# Tuning a nanobody against a bacterial KTSC domain-containing protein

The target was a bacterial KTSC domain-containing protein.

Target sequence: MERYKNLSGDSGVTAFEIGPDSITVRFNTGATYLYNIQSAGTGNIEKMQALANRGQGLNSYISRITRKMYAKKY

Starting nanobody, numbered sequentially rather than by an antibody scheme: QVQLQESGGGVVGPGGSLRLACAFSGRTDSIDFTAWFRQTPGEERDFVAAIFFSSGRTSYGDFVEGRFTITRDNAKNTVNLQMNFLKPEDTADYYCAAFLDTYSDELPAYWGQGTQVTVSS

Predicted structure:
């Protein structure tokens, strides 16, 4: 997994991994979630991948838009 | 700088249809995507649908189950939500929001004032 930059310093996201049609997100609680186009749709996946690389806004996007749209919880 | 006005809410029987519209005015060139949310008393806002302006891609909340369709009309500066097969549990205030593409954890957005949808049994 790649470390999330956490530019604000306040995000609970610690790491992520970008797949071709997916993103896996790890939180500071240790919980890890897989999101893919089947569970969240292509638009959401593309946006989450961009926010992950940017290092800002990913946790808020998940909490407001995609929080129920994971394919798997680890 | 962006103002949003919802319309199209109302009362409908179960199985009925409504079409909501979100009209934009002001500066719209910074909008990344527009989304519909709904809220019932005692609950947080639930994500309903989104349309991304650059790609045209859409996404829907799990409870939609193929019943709603979000579209954009560039000529009219509107985003519409077609709601079919409405159920009593779809009763809520529906809000549109225009989200900006900025570097912010807050995900800055402009919100409309809401439109009520009531599905009476």
């Amino acid at each position: 997994m790649e470390r999330y930059k956490n530019l604000s310093g306040d995000s609970g996201v610690t790491a992520f991994e970008i797949g071709p049609d997916s993103i896996t997100v790890r939180f500071n609680t240790g919980a890890t979630y897989l999101y893919n186009i089947q569970s969240a749709g292509t638009g959401n996946i593309e946006k989450m991948q961009a926010l992950a690389n940017r290092g800002q806004g990913l946790n808020s996007y998940i909490s407001r838009i995609t929080r129920k749209m994971y394919a798997k919880k680890y | 700088q962006v103002q949003l006005q919802e319309s199209g809410g109302g009362v409908v029987g179960p199985g009925g249809s409504l079409r909501l519209a979100c009209a934009f005015s002001g500066r719209t060139d910074s909008i990344d995507f527009t989304a519909w949310f709904r809220q019932t008393p005692g609950e947080e806002r639930d994500f309903v649908a989104a349309i991304f302006f650059s790609s045209g891609r859409t996404s829907y909340g799990d409870f939609v189950e193929g019943r709603f369709t979000i579209t954009r009309d560039n000529a009219k500066n509107t985003v519409n939500l077609q709601m079919n097969f409405l159920k009593p549990e779809d009763t809520a205030d529906y809000y549109c929001a225009a989200f900006l593409d900025t570097y912010s954890d807050e995900l800055p957005a402009y919100w409309g004032q809401g439109t009520q949808v009531t599905v009476s049994s």

Every structure and every effect on binding described here was predicted by computer, not measured.

## CDR2 and CDR3

We began with Ser59Met in the binder's CDR2 and Asp105His, Glu106Tyr and Leu107Arg in CDR3. Ser59 had hydrogen-bonded to the target's backbone at Ala40 and Asn44, and Asp105 to its Ser8, Gly57 and Ser60. Glu106 and Leu107 had made backbone bonds to the target's Arg64, with Leu107 also resting on Ser60 and Tyr61.

Predicted affinity fell steeply, and no reliable pose emerged. Burying a charge in place of leucine may have hurt, but no single change could be blamed.

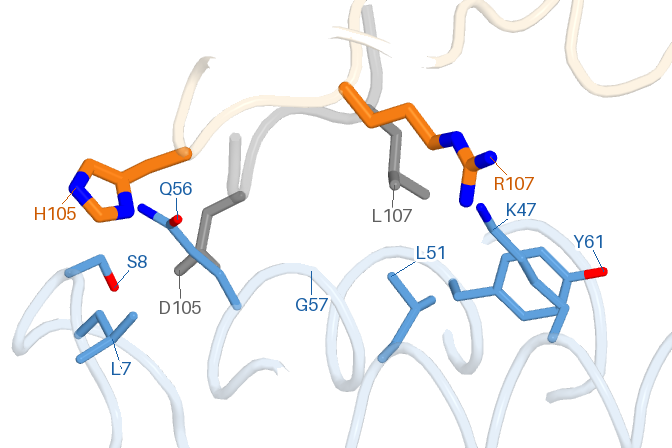
Asp105His and Leu107Arg overlaid on the earlier pose near the target's Ser8, Gly57 and Tyr61, with old side chains gray, new ones orange and target residues blue. Throughout, dashed lines are the polar contacts of just the one model drawn; the text goes by what most predictions agree on, which may be fewer bonds.

Next came Asp32Ser in CDR1, with Arg57Thr, Ser59Arg and Asp105Ser. Asp32 and Arg57 had formed salt bridges with the target's Lys47 and Glu46, respectively, while Ser59 and Asp105 held its backbone.

This set was predicted to destabilize the complex severely, leaving the pose uncertain. It probably gave up too much charge pairing and polar contact at once.

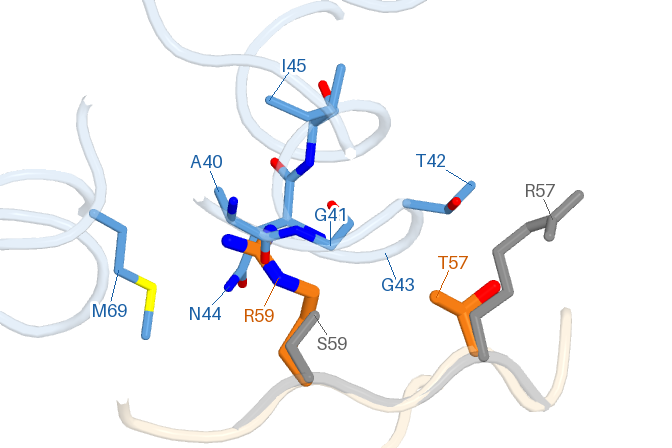
Ser59Arg and Arg57Thr overlaid on the earlier pose beside the target's Ala40 to Ile45.

The following step combined Ser54Arg, Arg57Lys, Asp105Glu and Ala109Ser. The binder's Ser54 and Ala109 had no lasting contacts. Arg57 lay against the target's Thr42 and Glu46, and Asp105 met its Ser8, Gly57 and Ser60.

Predicted affinity rose, and this became the working design. Lys57 kept the bridge to the target's Glu46, Glu105 kept the Gly57 and Ser60 bonds but not the Ser8 bond, and Ser109 added a hydrogen bond to Arg64. The binder's new Arg54 made no steady contact. Preserving the charge pair while adding a bond may have helped, though the credit belonged to the group.

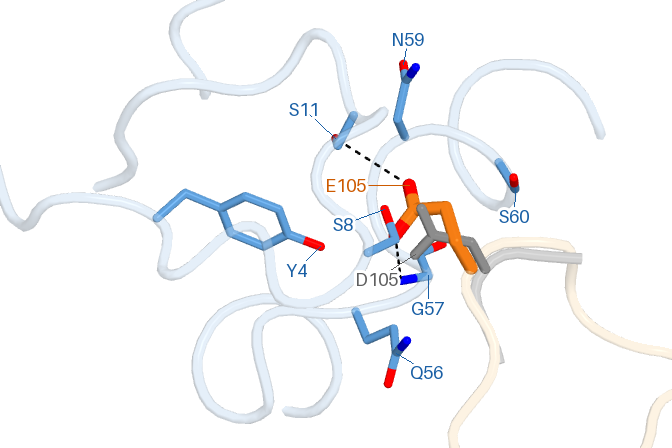
Asp105Glu near the target's Ser8, Gly57 and Ser60.

## CDR1 and CDR3

Thr34Val altered a CDR1 residue with no steady hold on the target.

Predicted affinity stayed about level, and we kept threonine. Valine, similar in shape, found no partner either, and the binder's Glu106 lost its backbone bond to the target's Arg64 at little apparent cost.

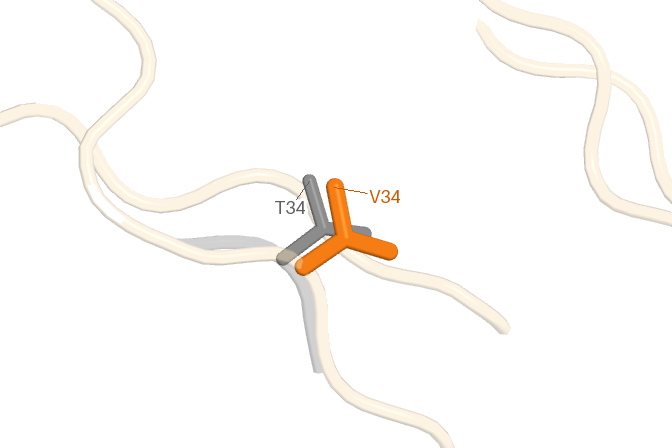
Thr34Val, with no target residue near enough to draw.

Then came Phe33Leu, Phe52Tyr, Glu105Arg and Leu107Ala. Phe33 had leaned on the target's Tyr61, Phe52 on its Gly43 and Lys47, and Leu107 on its Leu51, Gly57, Ser60 and Tyr61. Glu105 had bonded to the target's Gly57 and Ser60.

The result was a large fall in predicted affinity, with no trustworthy pose. Shrinking two hydrophobic side chains while reversing a charge plausibly undermined the fit around the target's Tyr61.

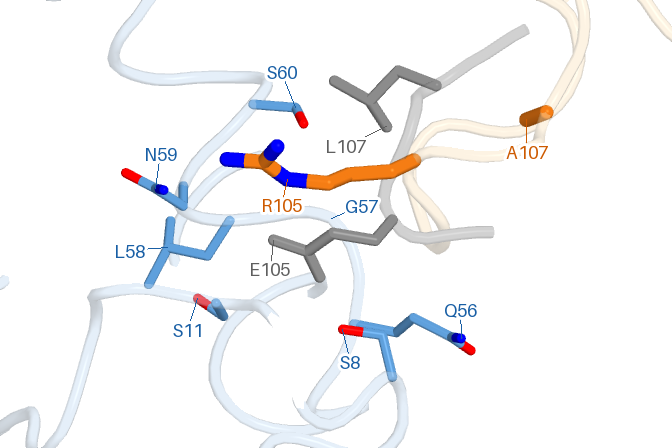
Glu105Arg and Leu107Ala overlaid on the earlier pose near the target's Ser8, Gly57 and Ser60.

Ser109Thr added a methyl group to the serine that bonded to the target's Arg64.

It was predicted to destabilize the complex greatly. That bond survived, but the binder's Asp101 lost its bridges to the target's Lys47 and Arg54, and Thr102 lost its backbone bond to that arginine. The branched side chain may have shifted CDR3, doing its damage at a distance.

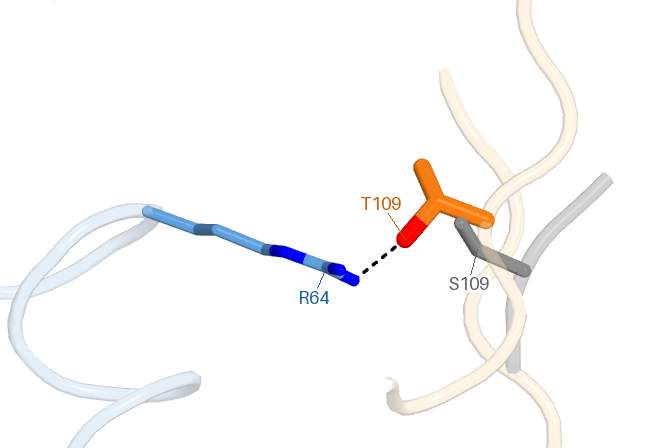
Ser109Thr beside the target's Arg64.

Phe99Leu replaced a CDR3 ring that sat against the target's Arg64 and Ile65.

Predicted affinity fell. Leucine touched the target's Tyr61 instead. The binder's Glu44 gained packing on the target's Lys68, but Ser59 and Thr102 lost contacts with the target's Asn44 and Arg54, respectively. The smaller side chain probably covered this helix less well.

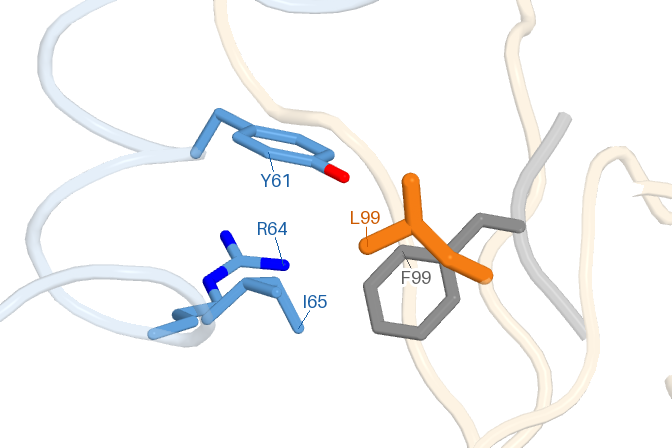
Phe99Leu near the target's Tyr61, Arg64 and Ile65.

## Around the target's Lys47

Asp32Tyr, Phe33Leu, Asp101Thr and Glu105Asp went in together. Both aspartates had paired with the target's Lys47, and Asp101 also with its Arg54. Phe33 had touched the target's Tyr61, and Glu105 its Ser8, Gly57 and Ser60.

Predicted affinity fell sharply, and the binder could not be placed with confidence. Position 105 merely returned to its starting residue, so stripping the acidic partners from the target's Lys47 was a likelier cause.

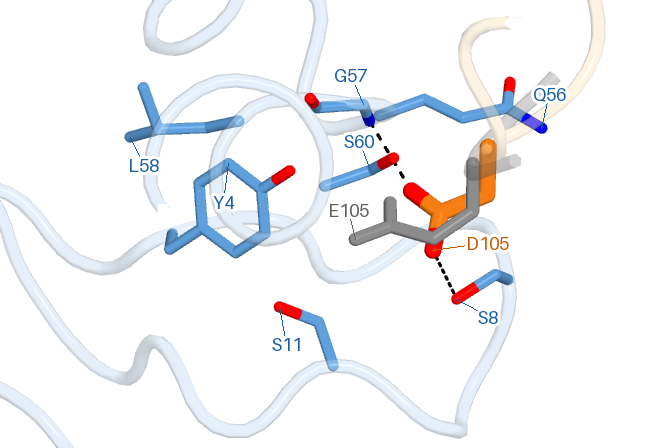
Glu105Asp near the target's Ser8, Gly57 and Ser60.

The next step made Phe52Trp, Lys57Leu, Asp101Tyr and Tyr103Leu. Phe52 had covered the target's Gly43 and Lys47, Lys57 had paired with its Glu46, Asp101 had bridged to its Lys47 and Arg54, and Tyr103 had lain against that arginine.

These changes were predicted to destabilize the complex. Trp52 packed on the target's Gly43 and Asn44, Leu57 on Thr42, Gly43 and Glu46, and Leu103 on Arg54, while Tyr101 found no steady partner. Greasy contact apparently could not replace the missing salt bridges.

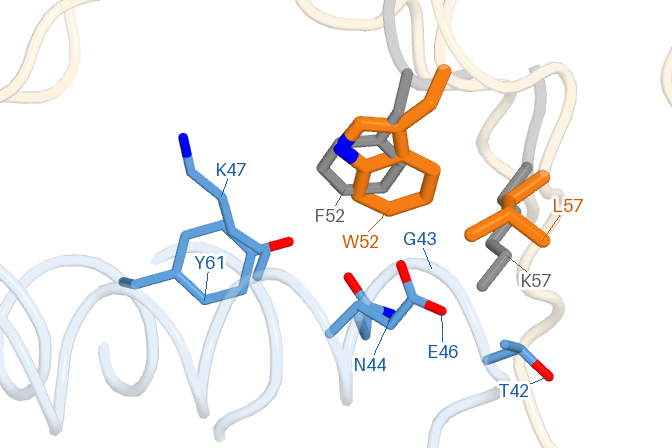
Phe52Trp and Lys57Leu along the target's Thr42, Gly43, Asn44, Glu46 and Lys47.

We then tried Asp32Thr, Phe52Met, Ser59Gly and Ser104Phe. Asp32 and Phe52 had both engaged the target's Lys47, Ser59 had bonded to its backbone at Ala40, Gly43 and Asn44, and Ser104 had only grazed its Gln56 and Gly57.

Predicted affinity dropped a long way, and no dependable pose remained. Losing a charge, a ring and a hydroxyl along one helix may have loosened that whole side.

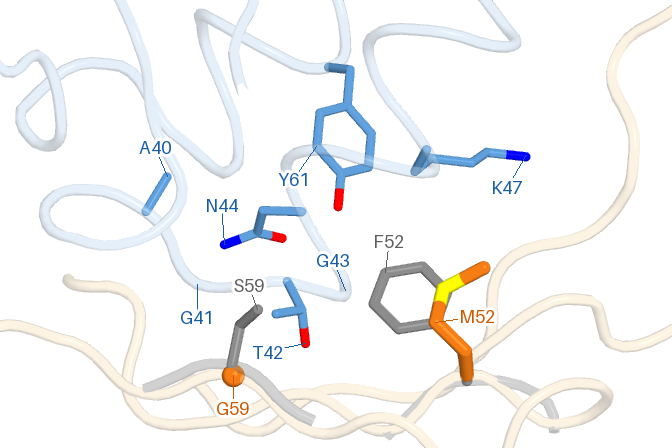
Ser59Gly and Phe52Met overlaid on the earlier pose near the target's Ala40, Gly43, Asn44 and Lys47.

## The CDR3 backbone

Glu105Pro changed a residue whose side chain bonded to the target's Gly57 backbone and whose own backbone bonded to the target's Ser60.

This change alone was predicted to destabilize the complex severely, with no credible pose. Proline has neither a backbone NH nor a polar side chain, and it restricts the loop, so it probably could not support those bonds.

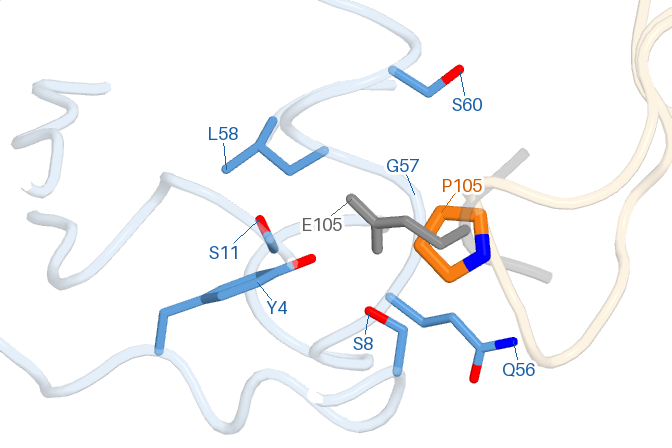
Glu105Pro near the target's Ser8, Gly57 and Ser60.

Pro108Val changed a CDR3 residue that had no lasting contact with the target.

Predicted affinity rose, and the variant became the working design. Valine made no steady contact either, but other residues adjusted. Glu105 gained a hydrogen bond to the target's Ser60, Leu107 shifted its packing from the target's Ser60 to Arg64, and Ser59 settled against the target's Gly41. The backbone bonds from the binder's Thr102 and Glu106 disappeared. Releasing proline's constraint may have let the loop seat better.

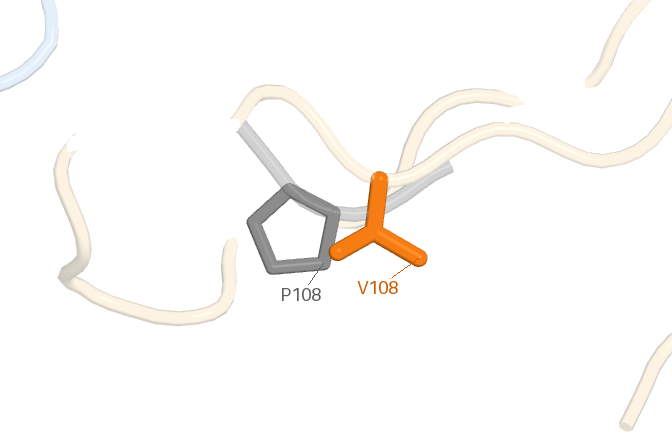
Pro108Val, with no target residue close enough to show.

## The target's two helical faces

Ser59Asn, Tyr103Lys, Glu105Leu and Ser109Val followed. Ser59 had nestled against the target's Ala40 to Asn44, Tyr103 had rested on its Arg54, Glu105 had bonded to its Gly57 and Ser60, and Ser109 to its Arg64.

Predicted affinity fell heavily, and the pose was unresolved. Removing hydrogen-bonding groups and placing lysine beside a target arginine could both have contributed.

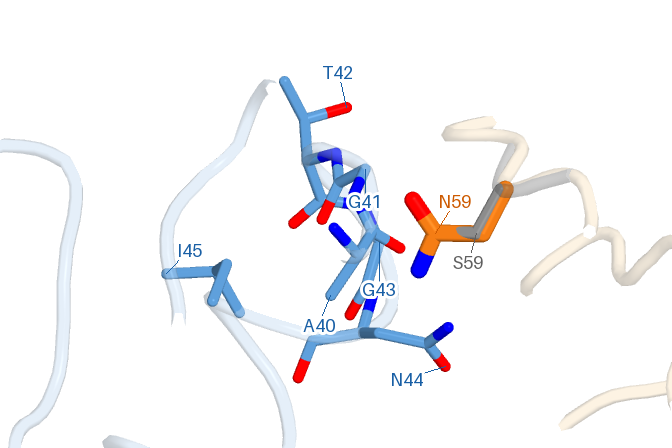
Ser59Asn overlaid on the earlier pose beside the target's Ala40 to Ile45.

Another step brought Phe33His, Phe52Tyr, Lys57Arg and Phe99Tyr. Phe33 had packed against the target's Tyr61 and Ile65, Phe52 against its Gly43 and Lys47, and Phe99 against its Ile65. Lys57 had paired with the target's Glu46.

A large destabilization was predicted, without a convincing pose. Arginine had already worked at position 57 in the starting design, so the more polar rings, which cost more to bury, were the likelier trouble.

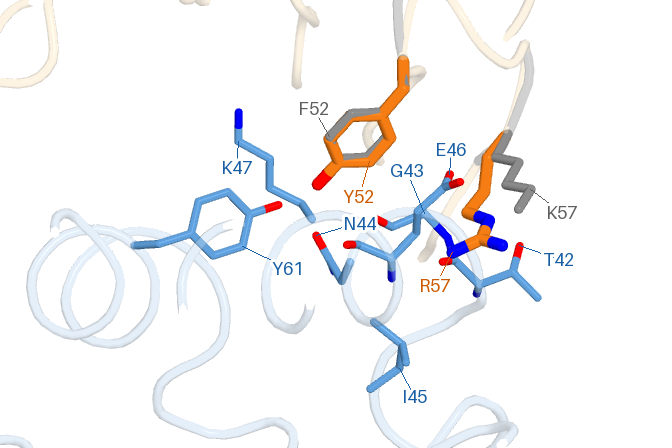
Phe52Tyr and Lys57Arg overlaid on the earlier pose near the target's Gly43, Glu46 and Lys47.

Then we combined Lys57Arg, Ser59His, Leu107His and Ser109Asp. Lys57 had met the target's Glu46, Ser59 its backbone around Gly43, Leu107 its Tyr61, Arg64 and Ile65, and Ser109 its Arg64.

Predicted affinity again fell steeply, and no pose could be trusted. Histidine may have been too bulky at 59 and too polar at 107, though the effects were inseparable.

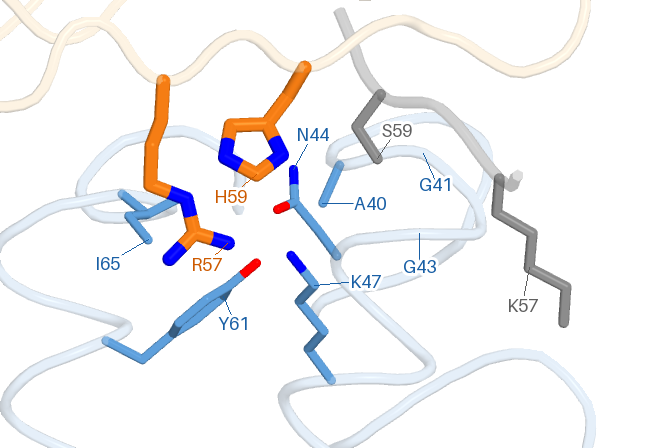
Ser59His and Lys57Arg near the target's Ala40, Gly43, Asn44 and Lys47.

## Individual side chains of the CDR loops

Glu105Lys reversed the charge of the residue that touched the target's Ser8 and bonded to its Gly57 and Ser60.

It was predicted to destabilize the complex. Lysine made a salt bridge with the target's Asp10 and kept the backbone bond to Ser60, but gave up the side-chain hydrogen bonds. The binder's Asp101 lost its bridges, and Phe37 left the target's Ile65. New contacts from the binder's Thr102 and Tyr103, like the new charge pair, seemingly fell short of repaying this.

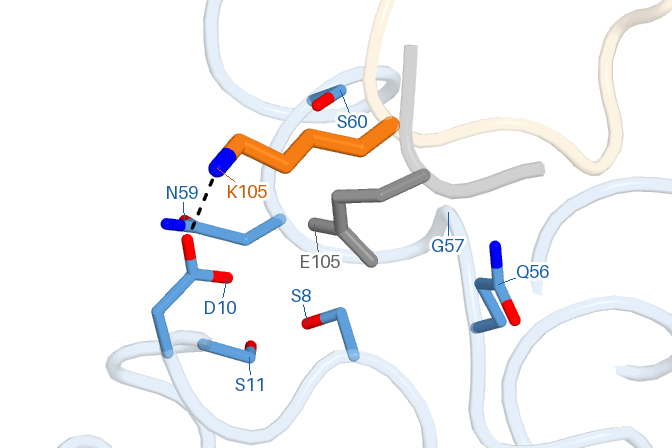
Glu105Lys near the target's Ser8, Asp10, Gly57 and Ser60.

Ser59Val replaced the hydroxyl that bonded to the target's backbone at Ala40, Gly43 and Asn44.

Predicted affinity plunged, leaving no reliable pose. This time the position was tested alone. Valine is branched and cannot hydrogen-bond through its side chain, so it likely crowded the start of the helix and left backbone groups unsatisfied.

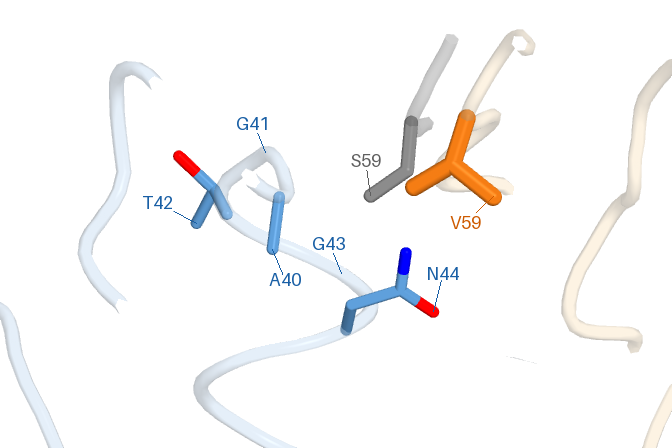
Ser59Val beside the target's Ala40, Gly43 and Asn44.

Asp32Glu lengthened an acidic side chain paired with the target's Lys47.

Predicted affinity fell. Glutamate kept the bridge and even added packing on that lysine, so the contacts did not explain the loss. Its extra flexibility may have carried a cost.

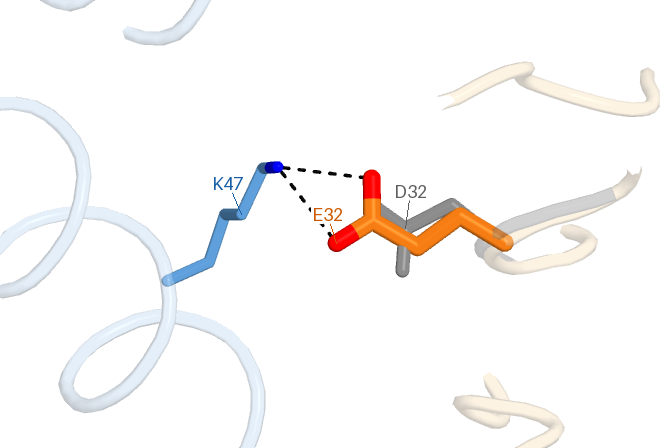
Asp32Glu beside the target's Lys47.

Leu107Phe enlarged the side chain lying against the target's Tyr61, Arg64 and Ile65.

Predicted affinity was essentially unchanged, and leucine stayed. The ring packed on the target's Lys47, Leu51 and Tyr61, and the backbone bond to Arg64 persisted. The binder's Glu106 took over a hydrogen bond to the target's Ser60 from Glu105. One hydrophobic fit seemed to have been traded for an equivalent one.

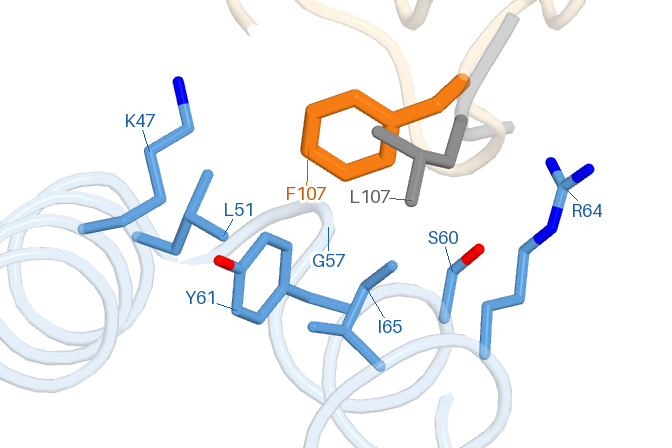
Leu107Phe among the target's Lys47, Leu51, Tyr61, Arg64 and Ile65.

## What this target wants

The best design carried Ser54Arg, Arg57Lys, Asp105Glu, Pro108Val and Ala109Ser. Its predicted affinity was far above that of the starting nanobody, although confidence in the modelled interface was only moderate.

Final sequence: QVQLQESGGGVVGPGGSLRLACAFSGRTDSIDFTAWFRQTPGEERDFVAAIFFRSGKTSYGDFVEGRFTITRDNAKNTVNLQMNFLKPEDTADYYCAAFLDTYSEELVSYWGQGTQVTVSS

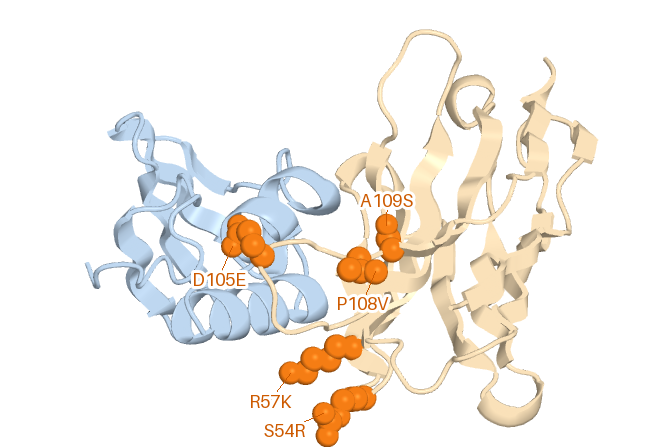
The final complex, with the target pale blue, the binder pale orange and the side chains that differ from the start as orange spheres.

The predictions favored hydrophobic cover for the target's Tyr61 and Ile65, supplied by the binder's Phe33, Phe99 and leucine or phenylalanine at 107. Framework Phe37 and Phe47, never varied, also met the target's Ile65, while Phe52 covered its Gly43 and Lys47.

Around that core they favored complementary charges: the binder's Asp32 and Asp101 facing the target's Lys47 and Arg54, and a basic residue at 57 facing its Glu46. The framework's untested Glu44 and Asp46 paired with the target's Arg67 and Lys68.

They also favored serine at binder position 59 for the target's backbone around Gly43, an acidic residue at 105 for its Gly57 and Ser60, serine at 109 for its Arg64, and valine over proline at 108.

They argued against branching at 59 or 109, proline or lysine at 105, a longer acid at 32 and leucine at 99. Above all, they disfavored changes that cost Asp101 its salt bridges, even when the changed residue kept its own contact or found a new one.